Scientist: The target is a DeoR family transcriptional regulator: MTLYNARDEARPPEPWENNMNERQLKALEYVQRNGSISNGDYRQLCQHVGPETLRLDLSDLVNKGVLLKIGDKRGTRYILK

The starting nanobody, numbered sequentially, is: QVQLQESGGGLVQAGGSLRLSCAASRSPSVILSTNWYRQPPGMQRELVATIDLTSNINYADSVKGRFTISRDRARNTVYLQMNSLKPEDTGVYYCNAVTRSPDRDGAEDYWGQGTQVTVSS

Modelled complex:
């Protein structure tokens, strides 16, 4: 249940923020703790998950404006926006 | 779970400024938003400002132009800079975090203990 109050109050966060999957939440927790996450870090967090799924997870977080992708292909890291 | 510690409240004359801080403990929970509420004497708690995971910021109309919310991710701390303070800004200011955890469904709220702000005429 989402509780919103529009009178003289700032808007609460959008419900889409609650639609992140468990893998993505692990990635975000990792970034909060360590400052950034690499593709290698993410593979270690989510062993036995296909590389395309992991790529789409991070791409989705970038597209949502949650993460910023920095560096080039081999040095790619992701930080919180 | 997330523990929140507010600081920076106090007594200030009208027209003055204060900066509130909300330091969050590190935890397995992801902070989706950090929110400042205030409770004026004898009144219900009201939302003042919010900053979410994507850095989207919103303010209550009563504080727009005078208050600024900001975040230091390295310190896991959210600030509320309060300028041009008025007696009607008096109240207890609470920090609230809306969180998600990888190992449970749904969002959870955590609250600090509050910090008193008193604005004298």
């Amino acid at each position: 249940m989402t509780l919103y109050n529009a009178r003289d109050e700032a808007r609460p966060p959008e419900p889409w923020e609650n639609n992140m999957n468990e893998r993505q939440l692990k990635a975000l927790e990792y970034v909060q703790r360590n400052g950034s996450i690499s593709n290698g870090d993410y593979r270690q967090l989510c062993q036995h998950v296909g590389p395309e799924t992991l790529r789409l997870d991070l791409s989705d977080l970038v597209n949502k404006g949650v993460l910023l992708k920095i560096g080039d292909k081999r040095g790619t890291r992701y930080i919180l926006k | 779970q997330v523990q929140l510690q507010e600081s920076g409240g106090g007594l200030v004359q009208a027209g003055g400024s204060l900066r509130l801080s909300c330091a969050a403990s590190r935890s397995p929970s992801v902070i989706l938003s950090t929110n400042w509420y205030r409770q004026p004497p004898g009144m219900q708690r009201e939302l003042v400002a919010t900053i979410d995971l994507t850095s989207n910021i919103n303010y209550a109309d009563s504080v727009k132009g005078r208050f600024t919310i900001s975040r230091d991710r390295a310190r896991n701390t959210v600030y509320l800079q309060m300028n041009s303070l008025k007696p009607e800004d008096t109240g207890v200011y609470y920090c609230n975090a809306v969180t998600r955890s990888p190992d449970r469904d749904g969002a959870e709220d955590y609250w600090g203990q509050g910090t008193q702000v008193t604005v004298s005429s």

Colleague: All structures and outcomes here are computed, and none is measured.

Scientist: What happens with Arg26Gly in the binder's CDR1, plus Thr50Ile, Leu53Asn and Asn58Thr in CDR2?

Colleague: Predicted affinity is far lower, and no reliable pose emerges. The edits remove Arg26's hydrogen bond to the backbone of target Gln32 and put a polar group where Leu53 meets target Val66 and Leu80. Either could hurt.

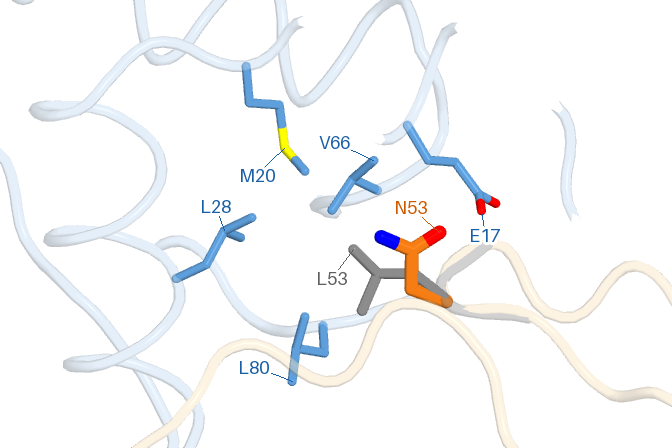
Leu53Asn overlaid on the earlier pose near target Val66 and Leu80, with old side chains gray, new ones orange and target residues blue. These views use one predicted model apiece and draw its polar contacts as dashes; the description keeps to bonds found in a majority of the models.

Scientist: And Ser33Val in CDR1, with Leu53Pro, Ser55Asn and Tyr59Phe in CDR2?

Colleague: This candidate is strongly disfavored by the calculation and has no dependable pose. Proline may distort CDR2, and Ser55's hydrogen bond to the backbone of target Lys81 is at risk, but neither effect is isolated.

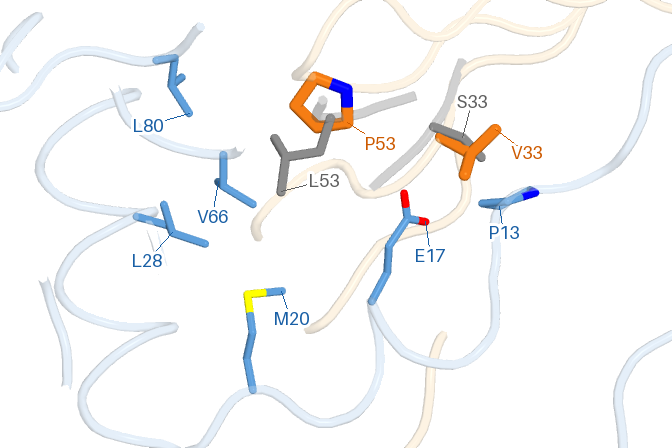
Leu53Pro and Ser33Val overlaid on the earlier pose near target Glu17, Val66 and Leu80.

Scientist: What about Thr54Ile alone, in CDR2?

Colleague: It is predicted to improve binding and becomes the working design. Both side chains rest against target Trp16 and Val66. Trading a hydroxyl for more hydrocarbon probably suits those nonpolar neighbors.

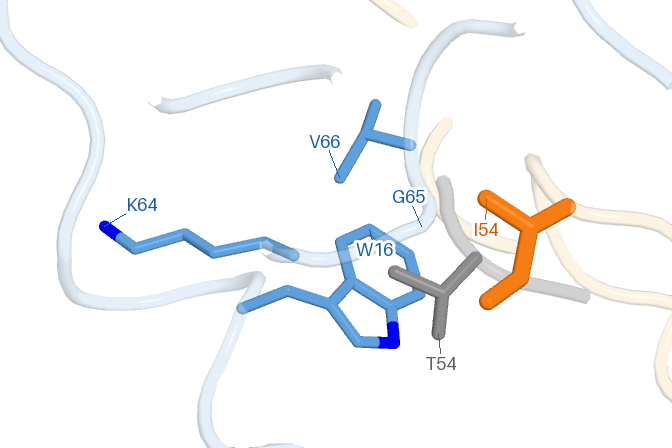
Thr54Ile beside target Trp16 and Val66.

Scientist: How does Pro28Val in CDR1 fare?

Colleague: It is predicted to be deleterious. Either residue only grazes target Glu29, and binder Tyr37 even gains a hydrogen bond to the backbone of target Glu9. The contacts don't explain the result, though proline may help shape the loop.

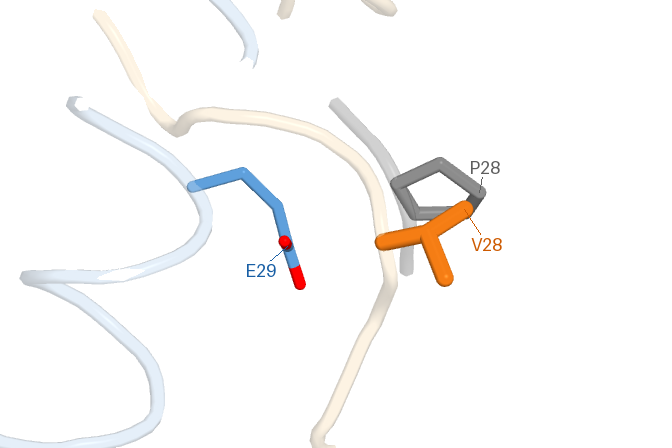
Pro28Val near target Glu29.

Scientist: And its neighbor, Ser27Arg?

Colleague: That is predicted to be neutral, so the working design stands. The pose moves, but arginine, like serine, only brushes target Glu29 and forms no salt bridge.

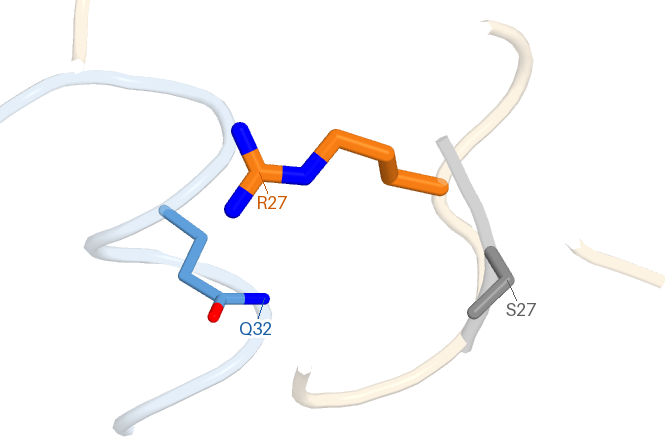
Ser27Arg near target Gln32.

Scientist: What do Arg26Lys and Leu32Tyr do together in CDR1?

Colleague: They are predicted to impair binding. Tyrosine keeps leucine's contacts with target Trp16 and Glu17, but lysine loses the hydrogen bond to target Gln32, and binder Val30 leaves target Leu25. Shorter reach at 26 or extra bulk at 32 could be responsible.

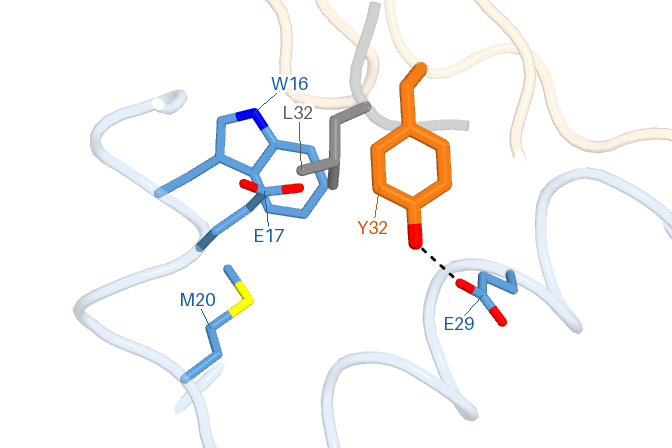
Leu32Tyr beside target Trp16 and Glu17.

Scientist: What about Val30Ile, also in CDR1?

Colleague: It is expected to be a much weaker binder. Valine nestles against Leu25, Leu28 and Glu29 on a target helix. Isoleucine loses Leu28, and a new hydrogen bond from binder Asp52 to target Trp16 doesn't compensate. The space apparently has little room for another carbon.

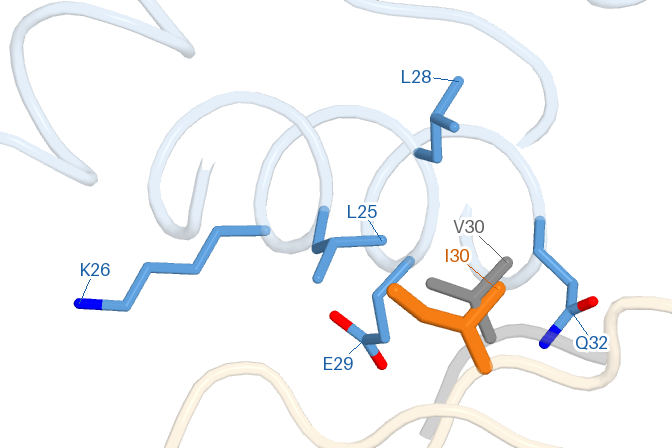
Val30Ile among target Leu25, Leu28 and Glu29.

Scientist: In CDR3, how do Asn96Ala, Val98Tyr, Arg100Phe and Asp109Asn fare?

Colleague: Predicted affinity is much lower, with no trustworthy pose. Only Arg100 has substantial contacts beforehand, lying against target Leu25 and hydrogen bonding to the backbone of target Glu17. Phenylalanine cannot make that bond, though the other edits may contribute.

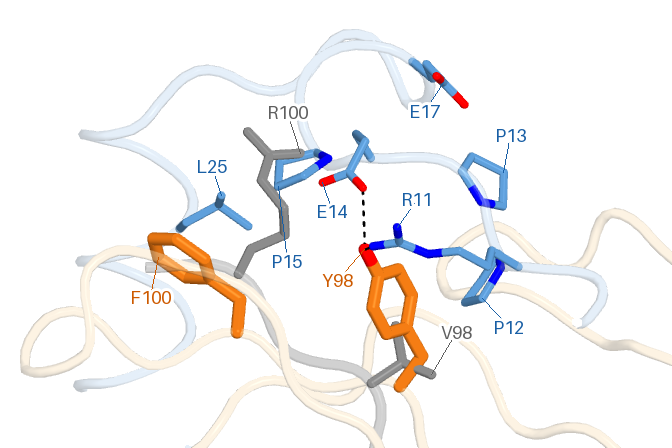
Arg100Phe and Val98Tyr near target Arg11, Glu17 and Leu25.

Scientist: And Arg100Leu by itself?

Colleague: It is disfavored by the calculation. Leucine still touches target Leu25, but the bond to Glu17 disappears and the pose changes. Nonpolar contact alone seems insufficient near this acidic stretch.

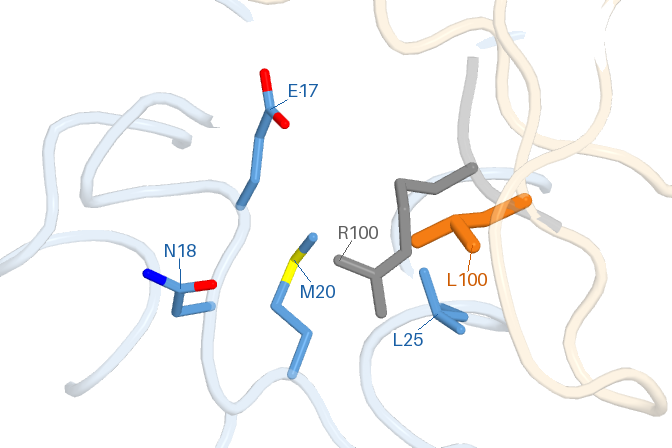
Arg100Leu near target Glu17 and Leu25.

Scientist: What about Ile57Thr in CDR2, with Thr99Val, Arg100Lys and Asp103Ser in CDR3?

Colleague: These are predicted to impair binding severely, leaving the pose uncertain. Of the replaced residues, only Arg100 consistently touches the target, but lysine keeps its charge, so the cause is unclear.

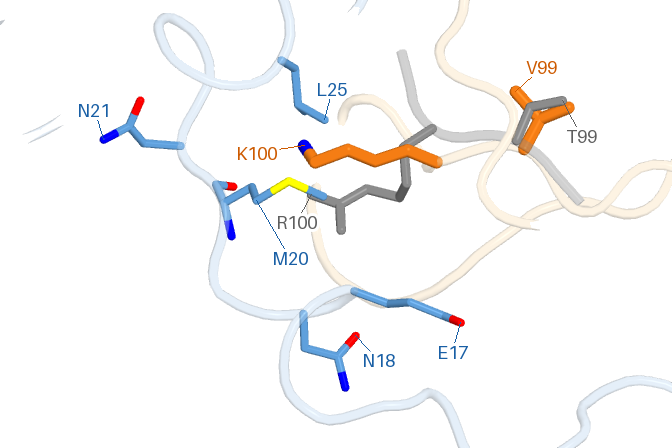
Arg100Lys and Thr99Val overlaid on the earlier pose near target Glu17 and Leu25.

Scientist: And Ile57Thr and Thr99Val with Asp105Arg and Gly106Ala in CDR3?

Colleague: The set is predicted to be highly deleterious, again without a credible pose. None of these positions has a lasting target contact. The edits shared with the previous candidate might disturb the binder's loop structure.

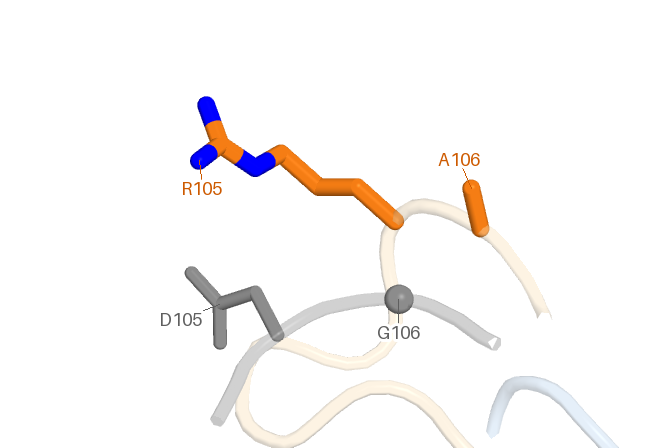
Gly106Ala and Asp105Arg overlaid on the earlier pose, with no target residue close enough to draw.

Scientist: What comes of Ser29Gly and Ser33Arg in CDR1, with Arg100Lys and Asp105Arg?

Colleague: Predicted affinity is higher, and all are carried into the working design. Where Ser33 skims target Arg11, Arg33 forms a salt bridge with target Glu17. Gly29 keeps the backbone hydrogen bond to target Gln32 and adds one to Glu29. Lys100 stays against target Leu25 without arginine's hydrogen bond, and Arg105 has no stable partner. The salt bridge plausibly helps, but no edit is tested alone.

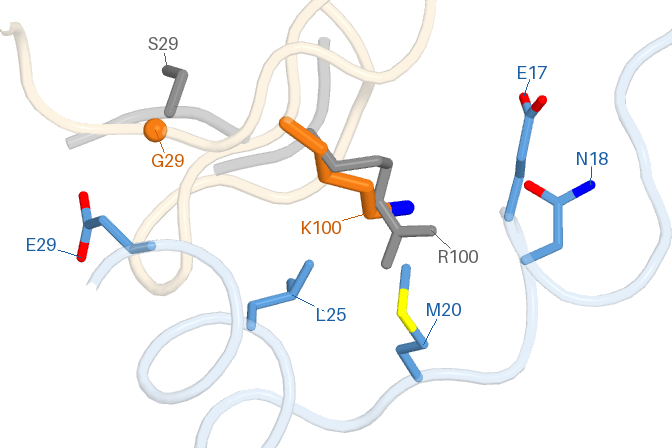
Arg100Lys and Ser29Gly near target Glu17, Leu25 and Glu29.

Scientist: How about Pro102Ile in CDR3?

Colleague: That is expected to give a weaker binder. Proline lies along the target helix at Leu25, Lys26 and Glu29, while isoleucine trades Glu29 for Glu22. The compact, rigid ring may fit this surface better.

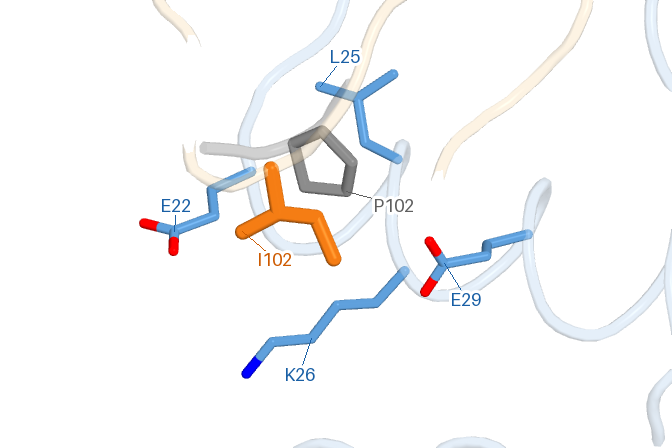
Pro102Ile beside target Glu22, Leu25, Lys26 and Glu29.

Scientist: And Asp52Ser with Asn58Tyr in CDR2?

Colleague: The pair is predicted to be beneficial and joins the working design. Asp52 has a salt bridge with target Arg11, but sits close to the like charges of target Glu14 and Glu17. Serine instead hydrogen bonds to Glu14, as binder Asn56 now does too. Tyr58 takes over asparagine's contact with Arg11, offering a broader face. Reduced repulsion and better packing may both contribute.

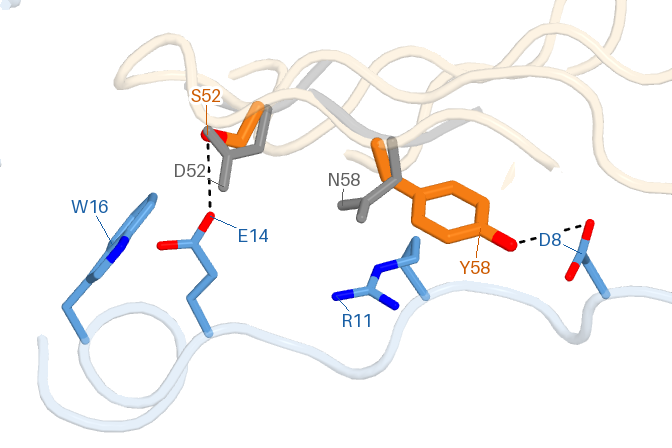
Asp52Ser and Asn58Tyr near target Arg11, Glu14 and Trp16.

Scientist: What about Pro28Asn in CDR1, with Leu53Ile, Ile54Thr and Tyr58Asn in CDR2?

Colleague: The calculation disfavors this heavily. Position 28 stays peripheral, and Ile53 keeps target Trp16 and Leu80. Thr54 gains a hydrogen bond to target Glu14, but binder positions 58 and 50 lose target Arg11. Reduced packing at 54 and 58 would fit the earlier results.

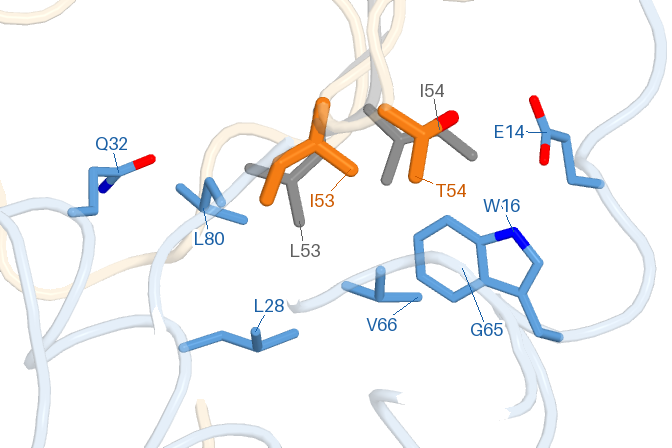
Ile54Thr and Leu53Ile near target Glu14, Trp16, Val66 and Leu80.

Scientist: And Gly29Thr, Ile31Thr, Ser52Phe and Pro102Phe, spread across the CDRs?

Colleague: Predicted affinity is lower. Both threonines keep backbone bonds to target Gln32, but position 29 loses its bond to Glu29. Phe52 leans on target Arg11 and Glu14 without serine's hydrogen bond, while Phe102 retains proline's partners. Framework Arg73 also loses its bond to target Lys81. The missing hydrogen bonds may explain the decline.

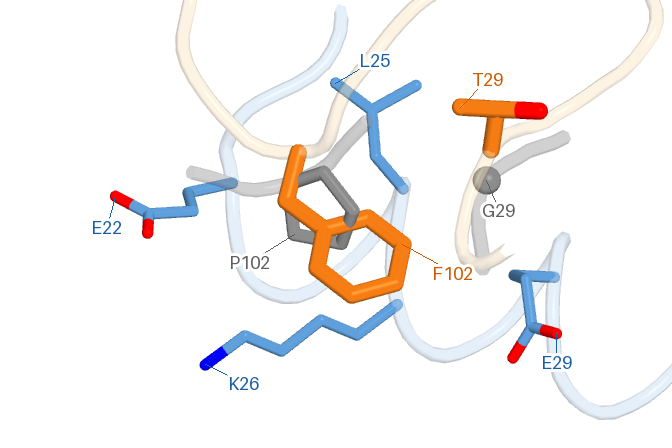
Pro102Phe and Gly29Thr near target Leu25, Lys26 and Glu29.

Scientist: How do Gly29Ser, Arg33Ser, Leu53Ile and Tyr58Asn fare?

Colleague: They are expected to make a far weaker binder. Ser29 loses the backbone bonds, and Ser33 exchanges the salt bridge to target Glu17 for a hydrogen bond to target Arg11. Asn58 leaves Arg11, while Ile53 adds contact with target Gln32. The losses probably accumulate.

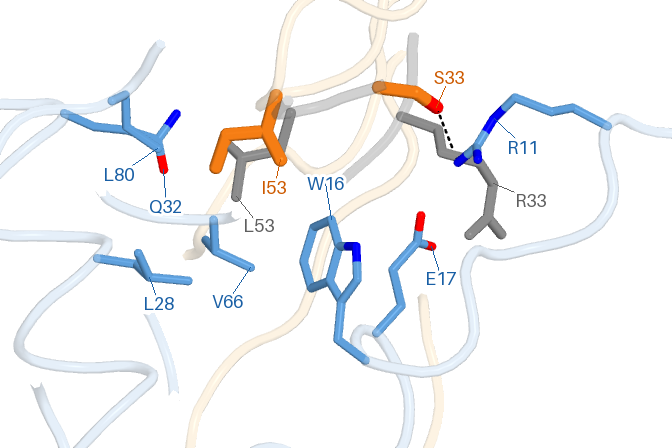
Leu53Ile and Arg33Ser near target Arg11, Glu17 and Leu80.

Scientist: What about Arg33Ser with only Arg104Ser in CDR3?

Colleague: This is predicted to impair binding greatly. The salt bridge goes, the pose rearranges, and binder Ser52 and Tyr58 lose target Glu14 and Arg11. Position 104 hardly meets the target with either residue, so losing Arg33 is the likelier cause, although both edits remove positive charge.

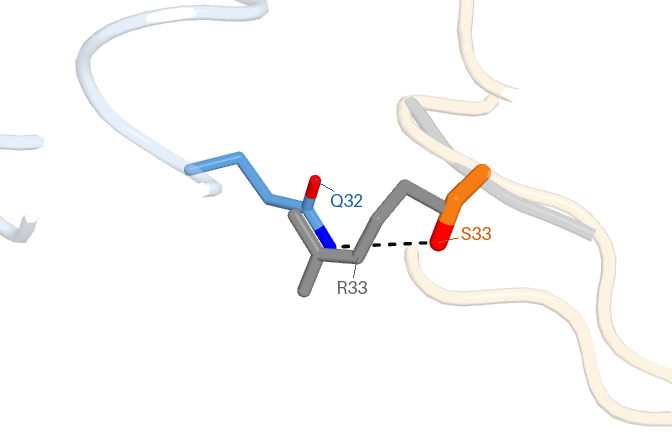
Arg33Ser near target Gln32, with the old binder overlaid on the new pose.

Scientist: And Gly29Ser, Arg33Ser, Ser52Asp and Lys100Gly?

Colleague: The combination is strongly disfavored by the calculation, and no convincing pose forms. It removes the salt bridge partner of target Glu17, returns an acid beside Glu14 and strips the side chain from position 100. Charge mismatch is a plausible reason.

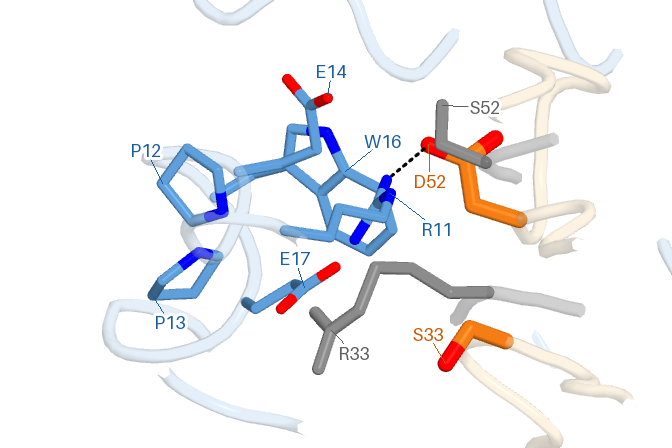
Arg33Ser and Ser52Asp near target Arg11, Glu14 and Glu17.

Scientist: Which design is best overall?

Colleague: The one carrying Ser29Gly, Ser33Arg, Asp52Ser, Thr54Ile, Asn58Tyr, Arg100Lys and Asp105Arg. Its predicted affinity is far higher than the starting design's, and its interface is modelled with confidence.

Its sequence is: QVQLQESGGGLVQAGGSLRLSCAASRSPGVILRTNWYRQPPGMQRELVATISLISNIYYADSVKGRFTISRDRARNTVYLQMNSLKPEDTGVYYCNAVTKSPDRRGAEDYWGQGTQVTVSS

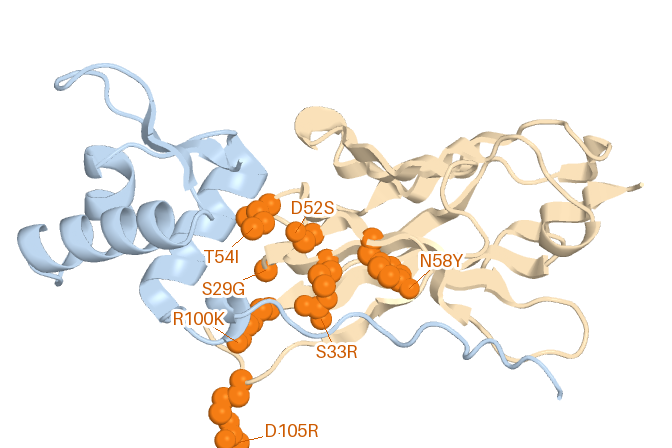
The whole final complex, with the target pale blue, the binder pale orange and side chains that differ from the start as orange spheres.

Scientist: So what does this target want from a binder?

Colleague: The predictions favor nonpolar side chains against target Trp16, Val66 and Leu80, supplied by binder Leu32, Leu53 and especially Ile54. Along the target helix from Leu25 to Gln32, they favor compact Val30 and Pro102, with backbone hydrogen bonds from Gly29 and Ile31.

Around target Glu14 and Glu17, they favor positive or neutral polar partners: Arg33 for the salt bridge, Ser52 and Asn56 for hydrogen bonds, and a long basic residue at 100 that also reaches target Leu25. Binder Tyr58 covers target Arg11, while framework Glu46 pairs with target Arg7 and framework Arg73 holds the backbone of target Lys81. The preferences at 29, 33, 52 and 58 come only from combined edits, so they are less certain.

The predictions argue against enlarging Val30, replacing Pro28 or Pro102, removing the positive charge at 33 or 100, and placing an acid at 52 beside the target's glutamates.